User: The target is a eukaryotic NAD(P)H dehydrogenase (quinone): MTVKIYILFYSTYGHTYKLALQQQKGVNSVEGVESILYQVPETLPPEILEKIHAPPKPDVPTLEVQQLPDADGFIFGFPTRYGTMPAQFKAFWDGTGGLWAKGSLVGKPATMFTSTASQGGGQETTILTSLSNFVHHGMIYVPPGYAFGAPMYRLDEAITL

The starting nanobody, numbered sequentially like the target, is: QVQLQESGGGLVQAGGSLRLSCAASGSISSILGMGWYRQAPGKQREFVAISYIEKTFYAGSVKGRFTISRDNAKNTVYLQMNSLEPEDTAVYYCNVVTLLSRYWGQGTQVTVSA

The two are predicted to dock like this:
Amino acid sequence: MTVKIYILFYSTYGHTYKLALQQQKGVNSVEGVESILYQVPETLPPEILEKIHAPPKPDVPTLEVQQLPDADGFIFGFPTRYGTMPAQFKAFWDGTGGLWAKGSLVGKPATMFTSTASQGGGQETTILTSLSNFVHHGMIYVPPGYAFGAPMYRLDEAITL
Amino acid sequence: QVQLQESGGGLVQAGGSLRLSCAASGSISSILGMGWYRQAPGKQREFVAISYIEKTFYAGSVKGRFTISRDNAKNTVYLQMNSLEPEDTAVYYCNVVTLLSRYWGQGTQVTVSA
């Protein structure tokens, strides 16, 4: 039986997308494990994206919240915004109330990675402030330094980003 | 580093009860969650229960029969296992998670005879 990992990211300028591809490469190198790459919907209007010089979105499917239970585990990726996740990712979580009510994600391993332009740019704070989404859904937090190349229940051996 | 000491396993007849304990020591100030996994021979390790500070969650197969609890003063997590069935036979592993690391106990054998 193949373990299915969803790698779900948001990326404004492509940096997090490139890290997500590296995550996918690592996961797919593990026997019996495969990953599928998804992005969350954009929330900024096109005129704002043009003003901030955002490149076109990667050619990656958008995940609907009801698809989350189809995965065995998750790697979530997003840039750091003021020590927390970007609004686009929180909007995705805000849509998960039905899954929360049913306990659909209970026991599923989940980890996250975040990107920043500088060392000490709030990576640990972003992980800590984002963790409440996992806890309230009953997901099993796996520390981000151990996400790559391991089954989700053993992600403590994963590659550090 | 966090060190984990598990206890409470053993042999019990079906319908019986056992209580597992796992005490954490060392660098314990940042523990976010404590829980239990189990692994039967020839099977993958599976989630049993987890206690985050304010929330507890259970695998469907044990809900209603098992109860997880914590004594934060002792940094100890317990698993009360009631109405045990032979299918509950496994090595039970304590698991502790911090922001940057996961820690596993050595495992304790639980055997439920028919």
């Amino acid at each position: 039986m193949t373990v299915k990992i969803y790698i779900l990211f948001y990326s404004t300028y492509g940096h997090t997308y490139k890290l997500a591809l590296q995550q996918q490469k690592g996961v797919n190198s593990v026997e019996g494990v495969e990953s599928i790459l998804y992005q969350v919907p954009e929330t900024l209007p096109p005129e704002i994206l043009e003003k901030i010089h955002a490149p076109p979105k990667p050619d990656v499917p958008t995940l609907e919240v009801q698809q989350l239970p189809d995965a065995d585990g998750f790697i979530f990726g997003f840039p750091t915004r003021y020590g927390t996740m970007p609004a686009q990712f929180k909007a995705f979580w805000d849509g998960t109330g039905g899954l929360w009510a049913k306990g659909s994600l209970v026991g599923k391993p989940a980890t996250m990675f975040t990107s920043t332009a500088s060392q000490g740019g709030g990576q640990e704070t972003t992980i800590l402030t984002s963790l409440s989404n996992f806890v309230h859904h009953g997901m099993i937090y796996v520390p981000p330094g151990y996400a790559f190349g391991a089954p989700m229940y053993r992600l403590d051996e994963a590659i550090t980003l | 580093q966090v060190q984990l000491q598990e206890s409470g396993g053993g042999l019990v007849q079906a319908g019986g009860s056992l209580r597992l304990s796992c005490a954490a020591s060392g660098s314990i100030s940042s523990i976010l969650g404590m829980g239990w996994y189990r692994q039967a021979p020839g099977k993958q390790r599976e989630f049993v229960a987890i206690s985050y500070i304010e929330k507890t969650f259970y695998a469907g197969s044990v809900k209603g029969r098992f109860t997880i609890s914590r004594d934060n003063a002792k940094n100890t997590v317990y698993l009360q296992m009631n109405s045990l069935e032979p299918e509950d036979t496994a090595v039970y592993y304590c698991n502790v998670v911090t922001l940057l690391s996961r820690y596993w106990g050595q495992g304790t054998q639980v055997t439920v005879s028919a």

Model: Every structure described here, and every gain or loss in binding, is a computational estimate rather than a measurement.

User: Is predicted binding enhanced by I50L/V97I?

Model: No, it is greatly diminished, so the starting design remains the reference. There, binder Ile50 in CDR2 rests on target Ile140, and Val97 in CDR3 lies against target Tyr141 and Pro143. Both substitutions are conservative, yet the variant has no reliable pose, leaving the cause unclear.

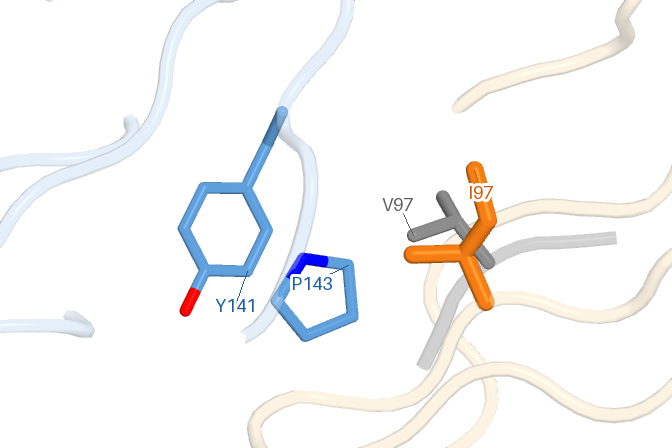
V97I beside target Tyr141 and Pro143, with the old side chain gray, the new one orange and target residues blue. In every panel, a dashed line is a polar contact in that particular model; the text follows the consensus of the predictions, so the two can differ.

User: Which label fits F57L/R102K: beneficial, detrimental or neutral?

Model: Strongly detrimental in the prediction, and no dependable complex emerges. Binder Phe57 in CDR2 normally covers target Val106, Val135, His137 and Gly138, while Arg102 in CDR3 leans on target Val142 and Pro143. Leucine and lysine preserve greasiness and charge respectively, but give up flat groups that may suit these surfaces.

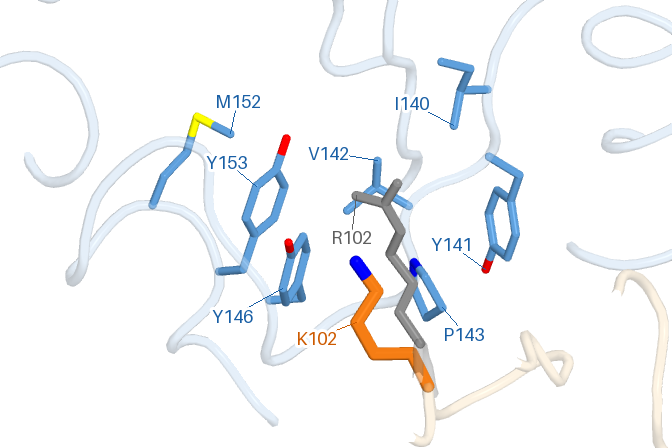
R102K near target Tyr141, Val142 and Pro143.

User: If the binder carried V97L/T98W, would binding be expected to get stronger?

Model: No, it is expected to weaken sharply. In the reference, binder Val97 sits against target Tyr141 and Pro143, which Thr98 only grazes. Both substitutions add bulk, so crowding at the base of CDR3 is plausible, though the variant's placement is too uncertain to confirm it.

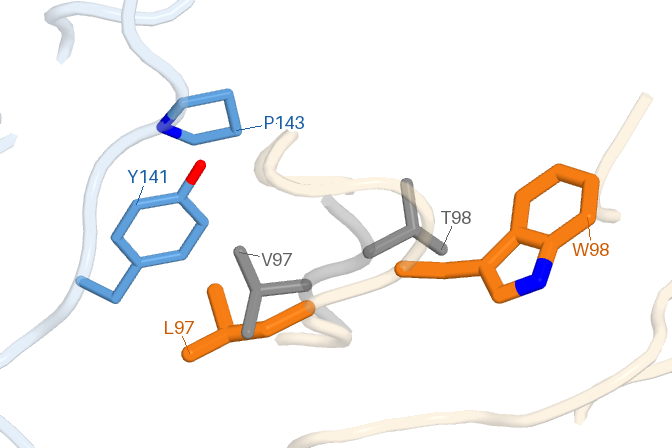
V97L/T98W laid onto the reference pose, with target Tyr141 and Pro143.

User: How does Y52K/S101H change modelled binding?

Model: It erodes it severely, leaving no trustworthy pose. Binder Tyr52 in CDR2 presses on target Val135 and hydrogen-bonds to the backbone of target Met139 and Tyr141, whereas Ser101 in CDR3 merely brushes target Pro143. Trading the well-connected ring for a flexible, charged lysine seems the likelier cause.

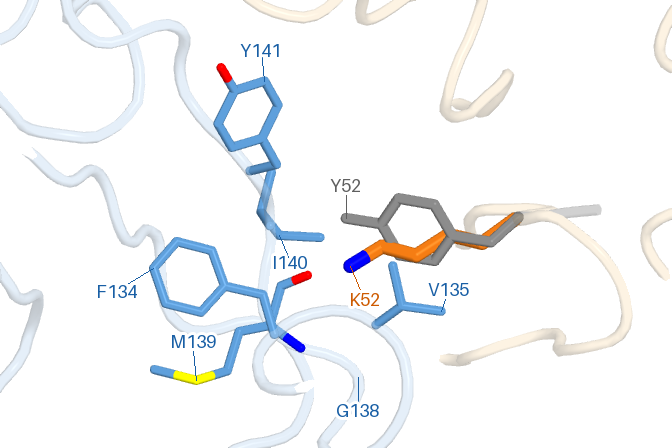
Y52K laid onto the reference pose, near target Val135, Met139 and Tyr141.

User: How would you characterise the impact of L32I/K55H on the bound state?

Model: It is predicted to be stabilised, and this variant becomes the reference. In CDR1, binder Leu32 touched target Tyr141, while Ile32 meets target Leu131 instead. In CDR2, Lys55 hardly reached target Val135 and His136, but His55 settles against both, perhaps because a compact ring fits the helix surface better. The gain comes although binder Arg102 loses contact with target Val142.

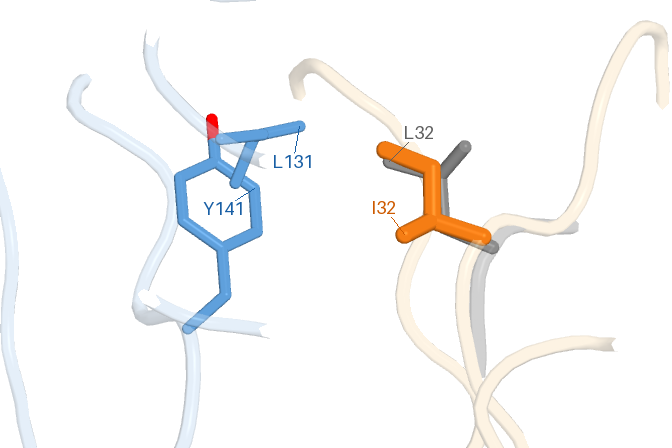
L32I with target Leu131 and Tyr141.

User: Is F57S/L100I predicted to be better, worse or a tie?

Model: Much worse, with no credible pose. Binder Phe57 spans target Val106 and the stretch from Val135 to Gly138, far more than a small, polar serine could cover. Binder Leu100 in CDR3 only skims target Glu124 and Pro143, so losing the phenylalanine probably matters more.

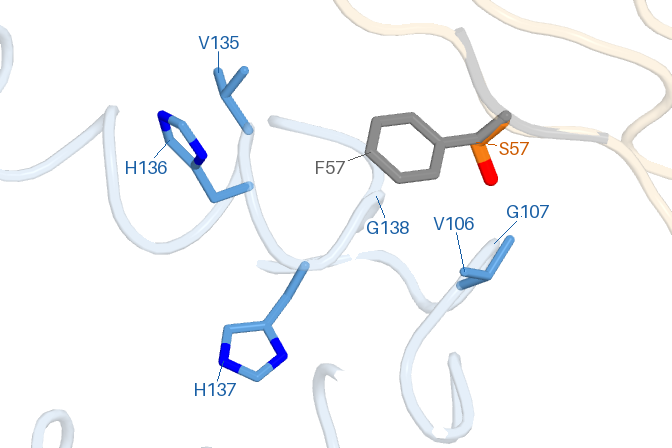
F57S laid onto the reference pose, near target Val106, Val135, His137 and Gly138.

User: Does I50L/L100F enhance computed binding?

Model: Yes, it does, and both substitutions are carried forward. Binder Phe100 lies against target Glu124, which leucine scarcely reached. Leu50 keeps the contact with target Ile140, and the binder's framework Tyr37 now joins it. Since leucine is acceptable at 50 here, suspicion for the first step's loss shifts toward V97I, although the background differs.

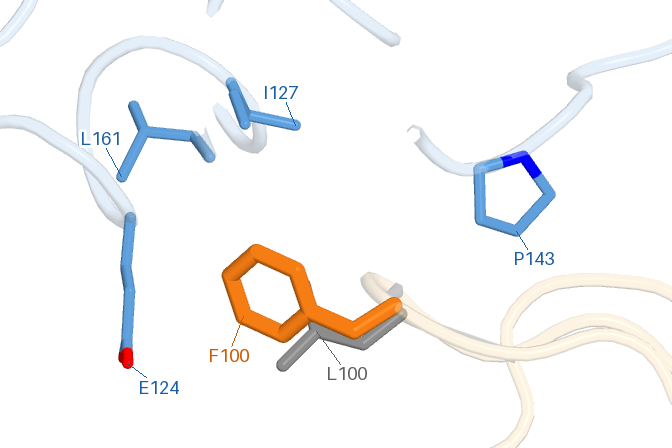
L100F near target Glu124, Ile127 and Pro143.

User: Would you call Y52Q/F100L beneficial, detrimental or neutral?

Model: Highly detrimental, by the prediction. Binder Gln52 keeps the hydrogen bonds to the backbone of target Met139 and Tyr141, but leaves target Val135 for Ile140 and Tyr141, while binder Ile53 picks up Val135. Leu100 still touches target Glu124. In the framework, Tyr37 and Phe47 both lose target Ile140, and Phe47 also loses Gly107. Preserving the hydrogen bonds is apparently not enough.

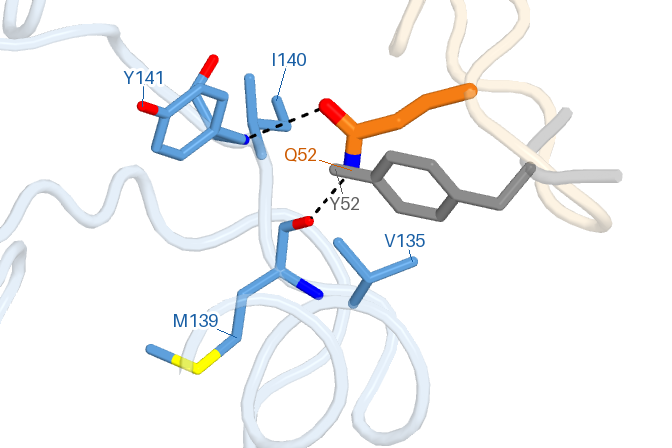
Y52Q with target Val135, Met139, Ile140 and Tyr141.

User: With V97T/F100W, would binding get stronger?

Model: Yes, it is predicted to, making this the new reference. Binder Thr97, about the size of valine, keeps the contacts with target Tyr141 and Pro143. Trp100 retains target Glu124 and extends to Ile127 and Pro144, and binder Arg102 gains a hydrogen bond to the backbone of target Tyr141. The broader ring is an appealing explanation, but threonine may contribute too.

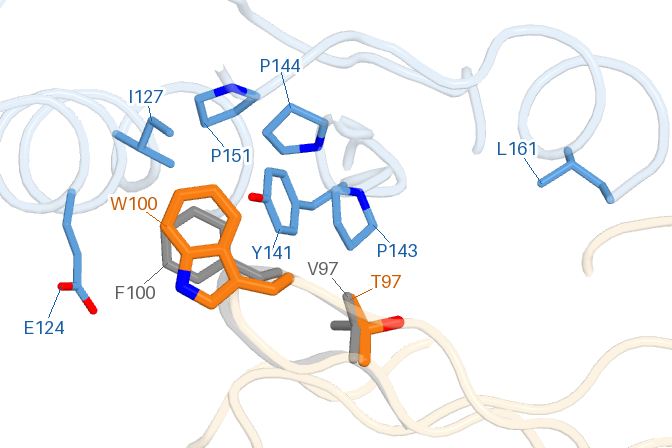
V97T/F100W among target Glu124, Ile127, Tyr141, Pro143 and Pro144.

User: Briefly, what does Y52R/R102P do to predicted binding?

Model: It erodes it badly, and the pose becomes uncertain. Arginine puts a charge where binder Tyr52 met hydrophobic target Val135. Proline can neither supply Arg102's hydrogen bond to target Tyr141 nor match its reach over Val142 and Pro143, and it may distort CDR3. Either substitution could be responsible.

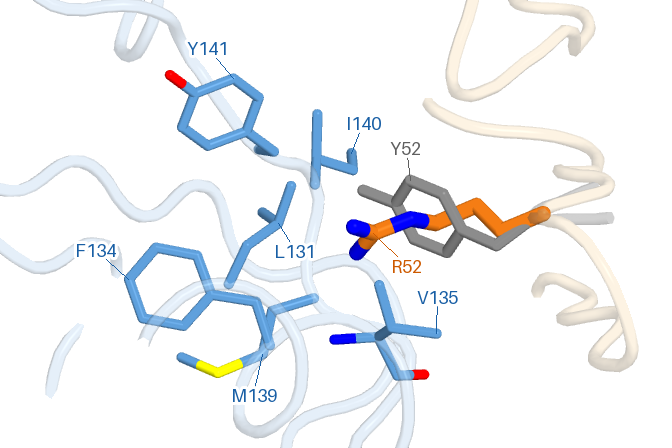
Y52R laid onto the reference pose, near target Val135, Met139 and Tyr141.

User: What is the impact of I32L/Y52L on the modelled bound state?

Model: It is heavily destabilised, with no convincing placement. Binder Ile32, which touches target Leu131, reverts to the leucine that the starting design tolerated. That points toward position 52, where leucine is hydrophobic but has no side-chain group to hydrogen-bond with the target backbone.

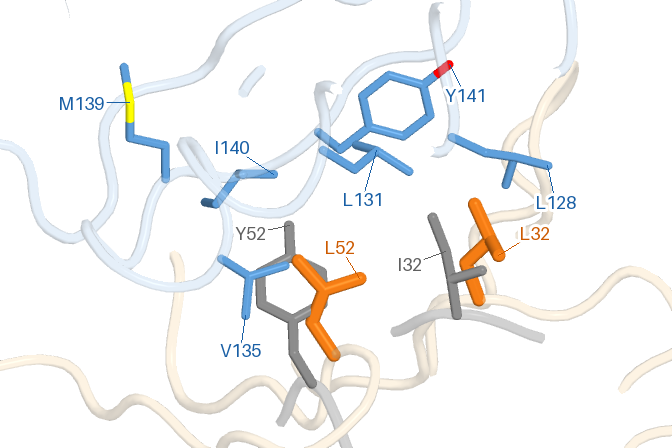
I32L/Y52L near target Leu131, Val135, Met139 and Tyr141.

User: How would you tag T98F/L99R: better, worse or tie?

Model: Far worse in the prediction, and the binder adopts a different pose. In the reference, its Leu99 in CDR3 nestles against target Glu124, Ile127 and Leu128, with a backbone hydrogen bond to target Tyr141. Arg99 instead forms a salt bridge with target Glu157, while Phe98 finds no lasting contact. A charge probably suits the original, largely hydrophobic patch poorly, and the salt bridge does not compensate.

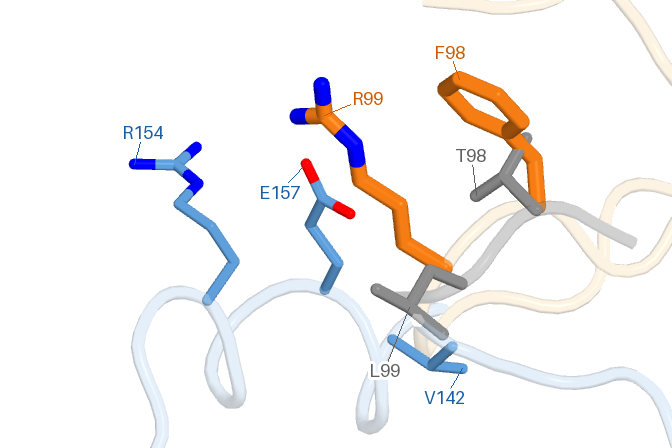
T98F/L99R near target Val142, Arg154 and Glu157, with the old binder laid onto the new pose.

User: Is binding expected to be enhanced by I32F/L99W?

Model: No, it is expected to fall steeply, and no pose is well supported. Binder Ile32 and Leu99 both face the target helix running through Ile127, Leu128 and Leu131. Two large rings may overfill a space that aliphatic side chains already fit.

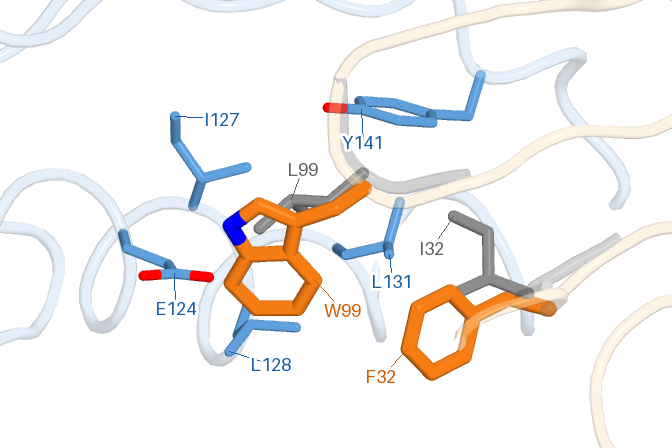
I32F/L99W laid onto the reference pose, near target Ile127, Leu128, Leu131 and Tyr141.

User: Which label suits Y52N/S101K: beneficial, detrimental or neutral?

Model: Markedly detrimental, as computed. Binder Asn52 touches target Val135 and hydrogen-bonds to its backbone, abandoning Met139 and Tyr141. CDR2 rearranges its contacts: Ile53 and Glu54 gain target Val135, His55 and Phe57 lose it, Leu50 loses target Ile140, and His55 hydrogen-bonds to target His136. Binder Lys101 stays as peripheral as serine was, so the shorter side chain at 52 is the likelier cause.

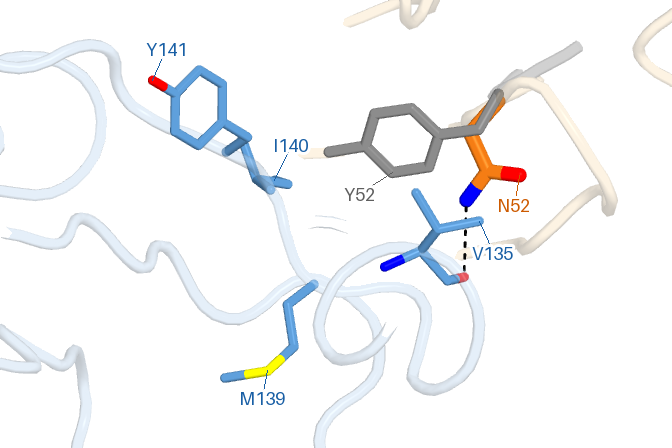
Y52N with target Val135, Met139, Ile140 and Tyr141.

User: If the binder carried T97V/L99F, would predicted binding strengthen?

Model: No, it would weaken considerably. Binder Val97 and Phe99 keep the same partners as their predecessors, including the backbone hydrogen bond from 99 to target Tyr141. Elsewhere, binder His55 and Phe57 lose target Val135, and Trp100 loses target Ile127. The bulkier phenylalanine may nudge the binder out of place, but the contacts cannot separate that from the loss of threonine.

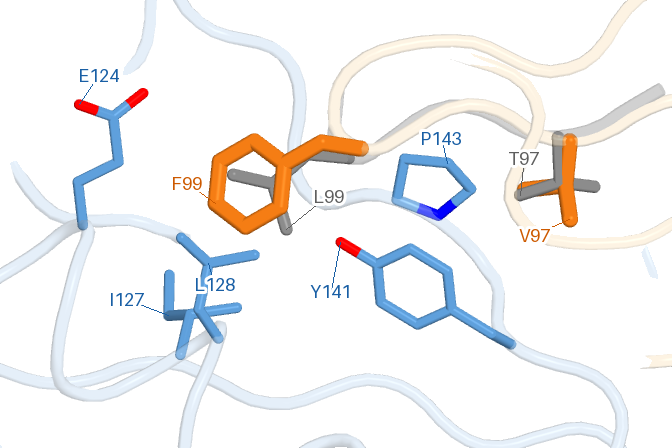
T97V/L99F with target Glu124, Ile127, Leu128, Tyr141 and Pro143.

User: Which design comes out best overall?

Model: The reference from the ninth step, which carries L32I/I50L/K55H/V97T/L100W, has a confidently modelled interface and is predicted to bind far better than the start. Its sequence is: QVQLQESGGGLVQAGGSLRLSCAASGSISSIIGMGWYRQAPGKQREFVALSYIEHTFYAGSVKGRFTISRDNAKNTVYLQMNSLEPEDTAVYYCNVTTLWSRYWGQGTQVTVSA

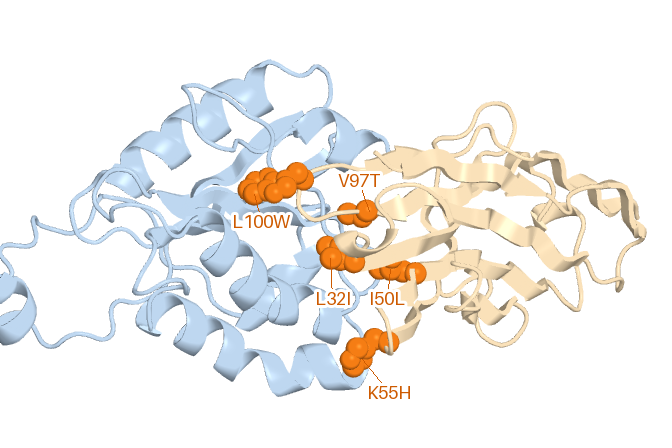
The final complex, with the target pale blue, the binder pale orange and side chains that differ from the start as orange spheres.

User: What does this target want from a binder?

Model: The predictions favor close, mostly hydrophobic coverage of the target's helical residues from Glu124 to Val135 and its loop from Gly138 to Pro144, secured by hydrogen bonds to that loop's backbone. Substitutions always came in pairs, so preferences at single positions are inferences.

On the binder, Tyr52 appears central, combining a ring against target Val135 with hydrogen bonds to Met139 and Tyr141; every variant replacing it fares much worse. Position 57 seems to need a broad ring like phenylalanine, 99 a leucine-sized hydrophobe, and 97 a small, branched side chain such as threonine. Arg102 is worth keeping for its contacts along target Tyr141 to Pro143. Binder Tyr37, Phe47 and Leu50 surround target Ile140, and Ile32 covers target Leu131.

Added rings are favored where the original side chain made only glancing contact at 55 and 100, as histidine and tryptophan. That is no general rule, since variants with rings at 98 or 101 fare badly. The predictions argue against extra bulk at 32 and 97 to 99, positive charge at 52 or 99, and smaller side chains at 52 or 57.